# Side-chain replacements in a nanobody against RidA

The target was the enamine deaminase RidA from Candidatus Roizmanbacteria: MIKKINPKQLTKPLGSYSQGTAVDIDRMRLLFITGQVALNSKGNIVGKNNITKQSDQVFKNIAIILTEAGGNFSNVVKVTNFITDIKLYPKFSRIRNKYLKNSLPASSLFEVPKLFKEGLLIEVEAIAIIPK

The starting binder was a 122-residue nanobody: QVQLQESGGGLVQAGGSLRLSCAASGNISNALGLGWYRQAPGKEREFVAGIILRRITYYADSVKGRFTISRDNAKNTVYLQMNSLKPEDTAVYYCAVFLEDGPVTDDDFDYWGQGTQVTVSS

Predicted starting complex, target first:
Amino acid sequence: MIKKINPKQLTKPLGSYSQGTAVDIDRMRLLFITGQVALNSKGNIVGKNNITKQSDQVFKNIAIILTEAGGNFSNVVKVTNFITDIKLYPKFSRIRNKYLKNSLPASSLFEVPKLFKEGLLIEVEAIAIIPK
Amino acid sequence: QVQLQESGGGLVQAGGSLRLSCAASGNISNALGLGWYRQAPGKEREFVAGIILRRITYYADSVKGRFTISRDNAKNTVYLQMNSLKPEDTAVYYCAVFLEDGPVTDDDFDYWGQGTQVTVSS
């Protein structure tokens, strides 16, 4: 049974996707978290052109999905990061470390030309394993 | 805590070369970013060259192809090789480091050197 996770504290999906999907396997929940960007619940960019503020908002959005699924950042096993300018990486990394220092997930980093909305600098998708 | 000390500046004729060095008092081998900036009188400090992820170099358009940033982890030192110097390269050059650990700020770098003067005469 695939569970769809769409917390009210986040924007509603604008297409055929969910903010997260979960599958319960034995005593574990496998959670896939859709790529998060620095949008608040009203769909406005938090910290336009500011990588530090956007990174912090991205991880706050991930935390909302984790909490709705019954987990926290210690359950994150993989992140994939998309950044529009590799020169922004040091500041992004410092924020990411604040949230992930105790989970130390597998990580990929890609520089991309653009994200889906003008002014967005960083997107992070994640995978978590949550004990039931 | 890291202290940075630049050296190698001076007066040089247009078309000439200089090599700047930036010696660090602390271990910078795990720094997230290393860079060189410059500031001409009456102007804002501007980016010149940087290293991120220990190996990815990048340059301001105005110096691309003429300047090369490098590092020597054994000597805990960052270099800027400046070739084909022009009068518009005249500035105080600063080295800067962004460490893995540090406070969350809007600053681009955690530590800056005191600067070294480069003067390019026509």

The site was largely helical and centred on target residues I86 to I95 (numbering is sequential along each chain, not an antibody scheme). The binder's CDR1 and CDR2 loops covered target I86, K87, Y89 and P90, while CDR3 met P90, K91, R94 and I95. All complexes were modeled, and the binding outcomes drawn from them are predictions rather than measurements.

## CDR2 and CDR3 along the helical site

Round 1 changed the binder from I to Y at position 52, I to F at position 56 and D to E at position 101. I52 had rested against target I86 and P90, while I56 had only grazed target I86, and D101 target R94. The variant was expected to be a stronger binder, and all three replacements were carried forward.

Y52 lay against target K87 and P90, E101 made a backbone hydrogen bond to target R94, and F56 had no lasting contact. Elsewhere, binder T105 gained a backbone hydrogen bond to target T52, binder L53 reached target L109, binder Y58 shifted from target K87 to I86, and binder V104 left target R94. The aromatic packing and added hydrogen bonds may have helped, but no replacement was tested alone.

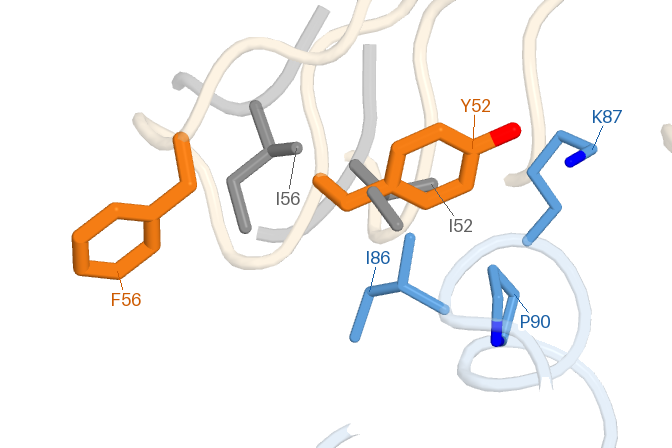
I to Y at position 52 and I to F at position 56, with old side chains in gray, new ones in orange and target I86, K87 and P90 in blue. Only one of the repeated predictions is pictured each time, with dashes for its possible hydrogen bonds; the text counts only contacts that most of the models share.

Round 2 combined F to V at position 98, G to D at position 102 and D to E at position 106. F98 had packed against target P90, K91 and R94, G102 had brushed R94, and D106 had made a backbone hydrogen bond to K91. The result was a large predicted loss against the best design so far. The binder could not be placed reliably, and removal of the broad aromatic ring was one possible cause.

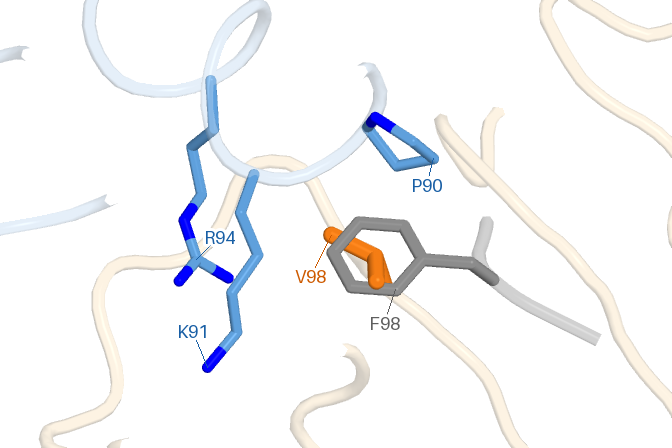
F to V at position 98, with target P90, K91 and R94.

Round 3 introduced G to Y at position 33, E to G at position 101 and P to E at position 103. G33 had lightly touched target P90, and both E101 and P103 had formed backbone hydrogen bonds to target R94. These replacements were expected to reduce affinity sharply. No dependable complex emerged. Adding a glycine and removing a proline may have loosened CDR3, although the bulky tyrosine could also have interfered.

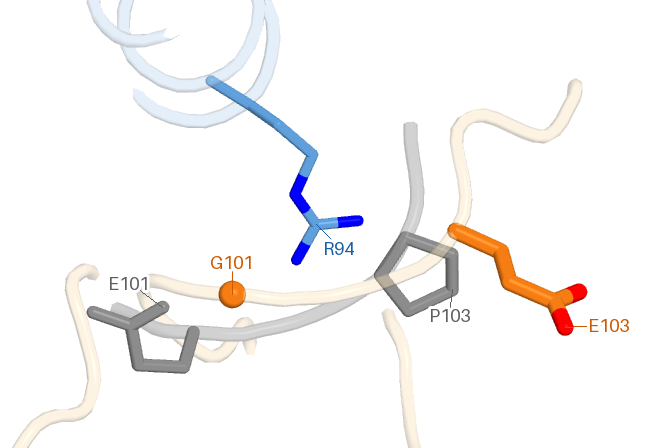
P to E at position 103 and E to G at position 101, with target R94.

Round 4 tested L to V at position 53, Y to W at position 58 and F to I at position 98. L53 had contacted target Y89 and L109, Y58 target I86, and F98 target P90, K91 and R94. This design was expected to be a much weaker binder. Its placement was uncertain, and any of the altered packing residues could have been responsible.

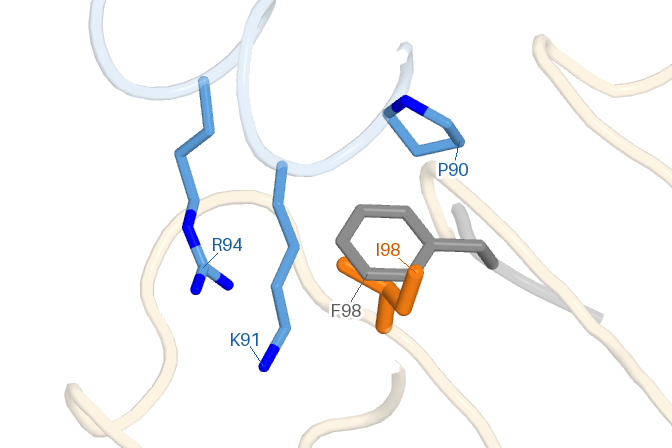
F to I at position 98, with target P90, K91 and R94.

## Positions in and beside the contact surface

Round 5 made a single replacement, L to V at position 34, where the leucine had no consistent contact with the target. A large predicted loss followed, with no reliable binding geometry. Target contacts did not explain it, but the leucine may have supported the loops from within the nanobody.

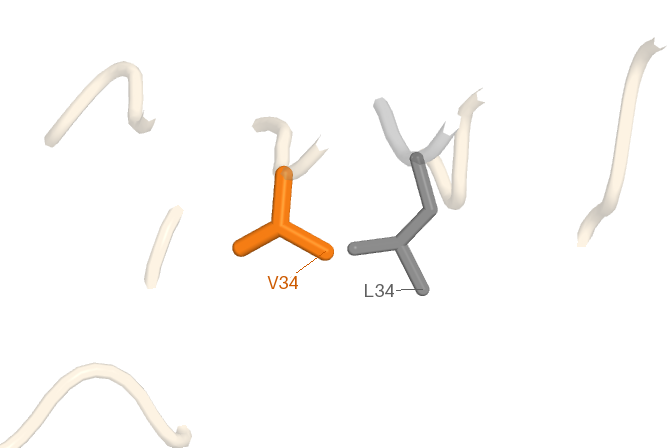
L to V at position 34, with no target residue near enough to draw.

Round 6 changed L to I at position 99, which had made a backbone hydrogen bond to target R94. The replacement was expected to reduce affinity greatly, and the model settled on no clear complex. Isoleucine branches closer to the main chain than leucine does, so it may have disturbed the backbone shape needed for that bond.

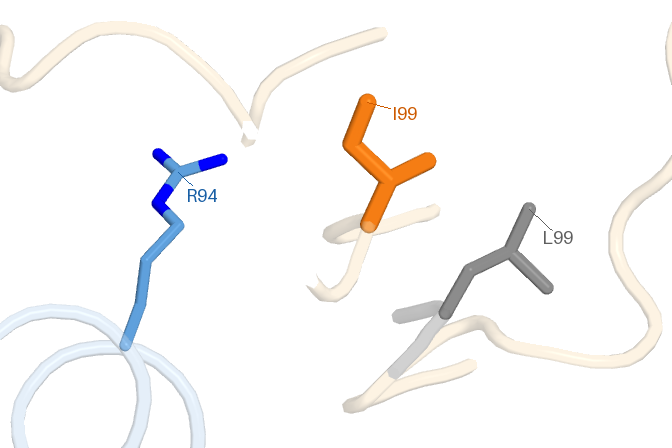
L to I at position 99, with target R94.

Round 7 brought together G to R at position 33, Y to F at position 52 and E to R at position 101. G33 had skimmed target P90, Y52 had covered target K87 and P90, and E101 had made a backbone hydrogen bond to target R94. The variant was expected to be a weaker binder.

R33 packed against target P90 and hydrogen-bonded to the backbone of K87, F52 touched target I86, K87 and P90, and R101 kept the backbone bond. However, binder F47, L53 and Y58 lost their packing against target K87, L109 and I86, respectively. Those losses, or the added positive charge near a lysine- and arginine-rich site, may have outweighed the new contacts.

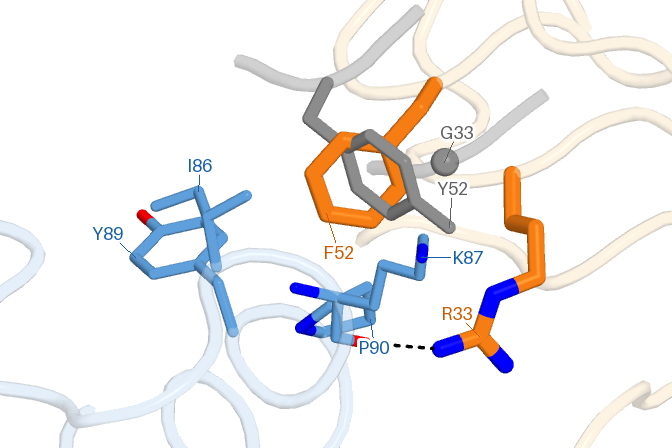
Y to F at position 52 and G to R at position 33, with target I86, K87, Y89 and P90.

## The surface around target P90, K91 and R94

Round 8 isolated F to I at position 98, whose ring had lain across target P90, K91 and R94. The predicted loss was large, and no trustworthy placement was found. Hydrophobic character alone thus appeared insufficient, perhaps because a flat ring fits better against proline and the long stems of lysine and arginine.

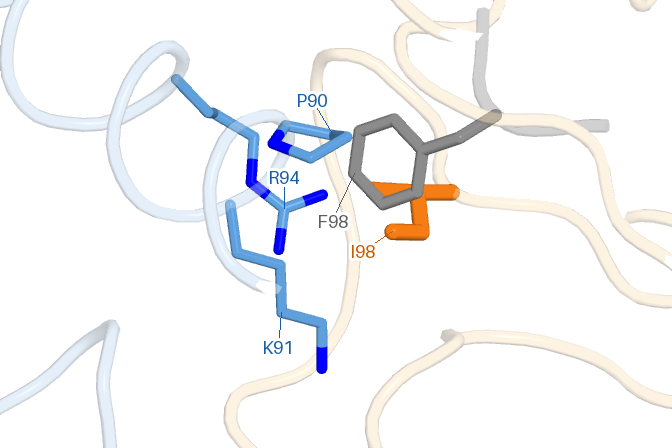
F to I at position 98, beside target P90, K91 and R94.

Round 9 combined G to I at position 33, Y to G at position 52 and D to N at position 107. Y52 had packed against target K87 and P90, while G33 and D107 had made only marginal contact with target P90 and K91, respectively. The combination was expected to be a far weaker binder. Its contacts could not be assigned, leaving the lost ring, added bulk and removed negative charge all as possible causes.

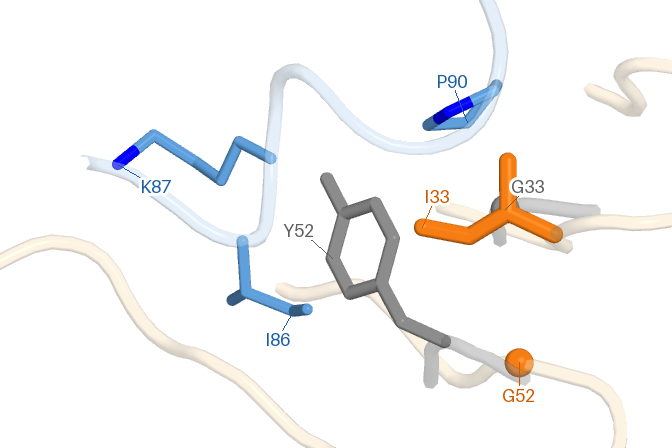
Y to G at position 52 and G to I at position 33, with target I86, K87 and P90.

Round 10 tried F to M at position 98, again replacing the ring that met target P90, K91 and R94. This was expected to reduce affinity severely, and the complex was poorly defined. A flexible hydrophobic chain evidently stood in for phenylalanine no more successfully than a branched one, suggesting that the ring's shape mattered.

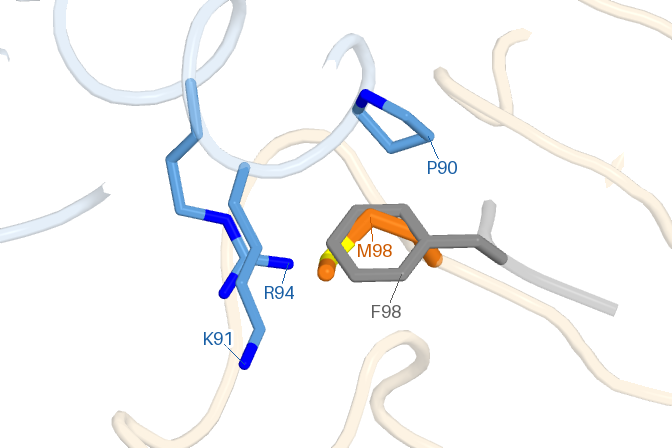
F to M at position 98, with target P90, K91 and R94.

Round 11 changed G to W at position 102, where glycine had just brushed target R94. The outcome was a large predicted loss, without a credible docked arrangement. Tryptophan may have been too bulky, or the loop may have needed a backbone conformation that glycine adopts more easily.

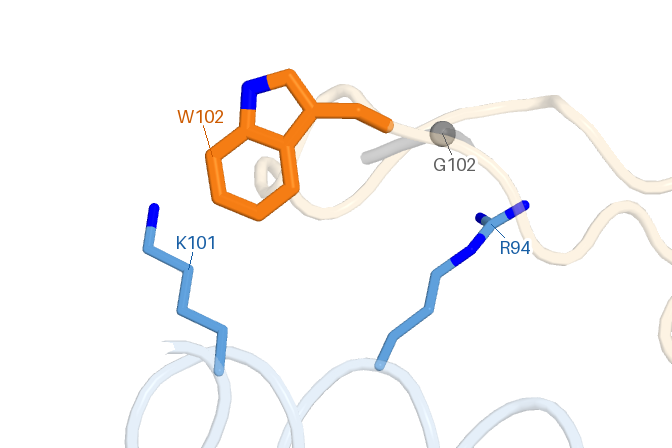
G to W at position 102, laid onto the earlier design's pose, with target R94 and K101.

Round 12 tested D to E at position 110, which had formed a salt bridge with target R94. Although its charge was unchanged, the variant was expected to be a much weaker binder. It could not be positioned with confidence. The extra methylene may have misaligned the salt bridge or disturbed the base of CDR3.

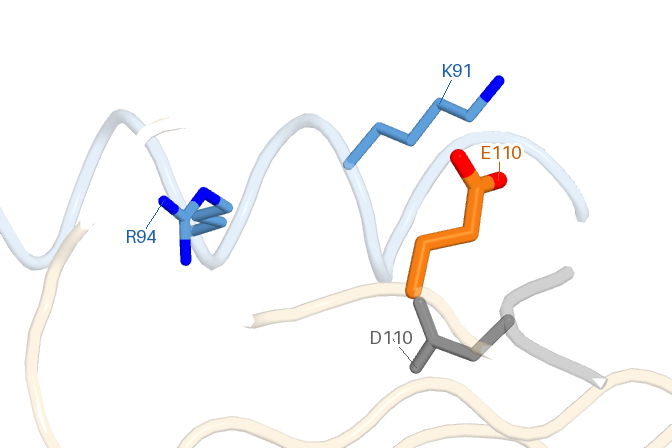
D to E at position 110, with target K91 and R94.

Round 13 introduced Y to R at position 52, Y to F at position 58 and F to L at position 98. Y52 had contacted target K87 and P90, Y58 target I86, and F98 target P90, K91 and R94. A large predicted loss resulted, with the interface unresolved. Losing F98 could have sufficed, judging from rounds 8 and 10, but the effects were not separated.

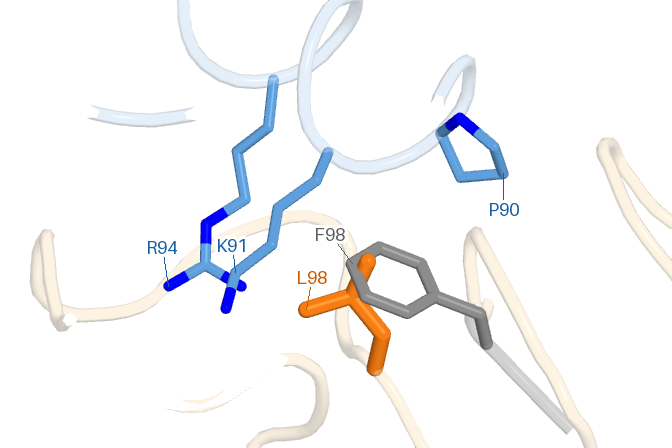
F to L at position 98, with target P90, K91 and R94.

## CDR1 and the middle of CDR3

Round 14 changed G to A at position 33, where glycine had made glancing contact with target P90. The replacement was expected to enhance affinity greatly and was carried forward in the new best design so far.

A33 still only grazed target P90. Binder Y58 moved from target I86 to K87, while binder F47 and L53 lost their packing against target K87 and L109, respectively. These shifts did not explain the gain. Alanine may have steadied CDR1 while adding little bulk, whereas the larger residues tried here, always alongside other replacements, may have crowded their surroundings.

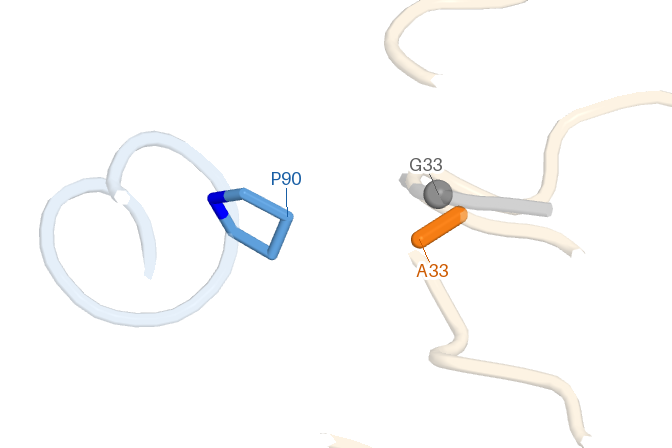
G to A at position 33, with target P90.

Round 15 tested V to M at position 104, where valine had sat against target R94 and I95. Relative to the A33 design, the predicted loss was large.

M104 touched the same residues, but binder E101 lost its backbone hydrogen bond to target R94 and binder L53 left target I86. Binder Y58 returned from target K87 to I86, binder F47 regained target K87, and binder D107 gained a backbone hydrogen bond to target K91. The longer side chain may have nudged CDR3 into a poorer fit.

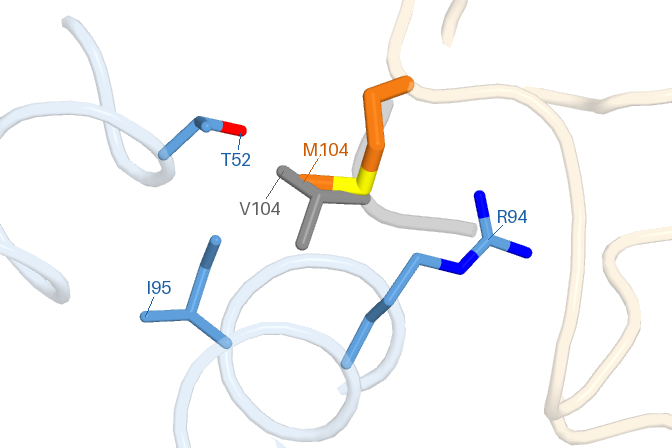
V to M at position 104, with target T52, R94 and I95.

Round 16 combined G to T at position 102, P to T at position 103 and V to M at position 104. G102 had skimmed target R94, P103 had made a backbone hydrogen bond to it, and V104 had packed against target R94 and I95. The design was expected to be a far weaker binder, and its orientation remained unclear. M104 had been unfavorable alone, and replacing the glycine and proline may have further reshaped the loop.

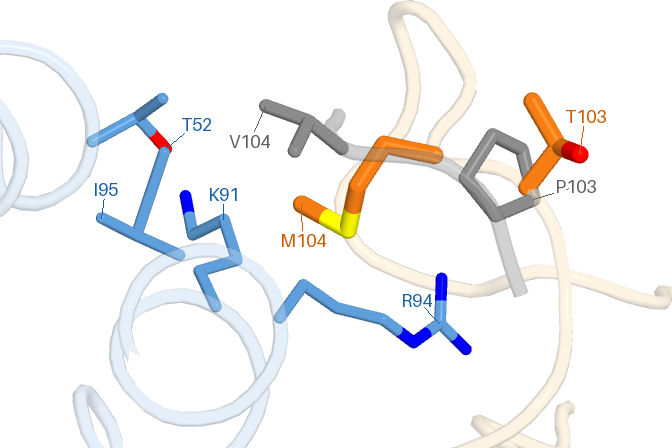
V to M at position 104 and P to T at position 103, laid onto the earlier design's pose, with target T52, K91, R94 and I95.

## The whole interface

The best design overall came from round 14 and carried A33, Y52, F56 and E101: QVQLQESGGGLVQAGGSLRLSCAASGNISNALALGWYRQAPGKEREFVAGIYLRRFTYYADSVKGRFTISRDNAKNTVYLQMNSLKPEDTAVYYCAVFLEEGPVTDDDFDYWGQGTQVTVSS

It was expected to be a much stronger binder than the starting nanobody, although its interface was modeled with only moderate confidence.

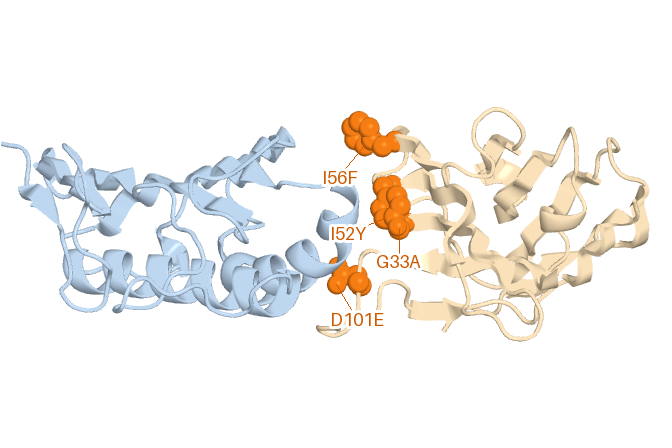
The final complex, with the target in pale blue, the binder in pale orange and side chains that differ from the start as orange spheres.

The predictions favored a binder with phenylalanine at position 98 across target P90, K91 and R94, and a small alanine at position 33. Hydrophobic or aromatic side chains at binder positions 32, 52, 53 and 58 covered the patch from target I86 to P90. Binder Y52, F56 and E101 were supported only as a group.

In CDR3, the favored design paired D108 with target K91 and the short D110 with target R94, and set a compact V104 against target R94 and I95. Binder L99, E101 and P103 made backbone hydrogen bonds to target R94, while binder T105 and D106 bonded to target T52. The predictions argued against non-aromatic replacements at position 98, longer side chains at 104 or 110, great bulk at 102, branching next to the backbone at 34 or 99 and, less certainly, added positive charge facing this basic site.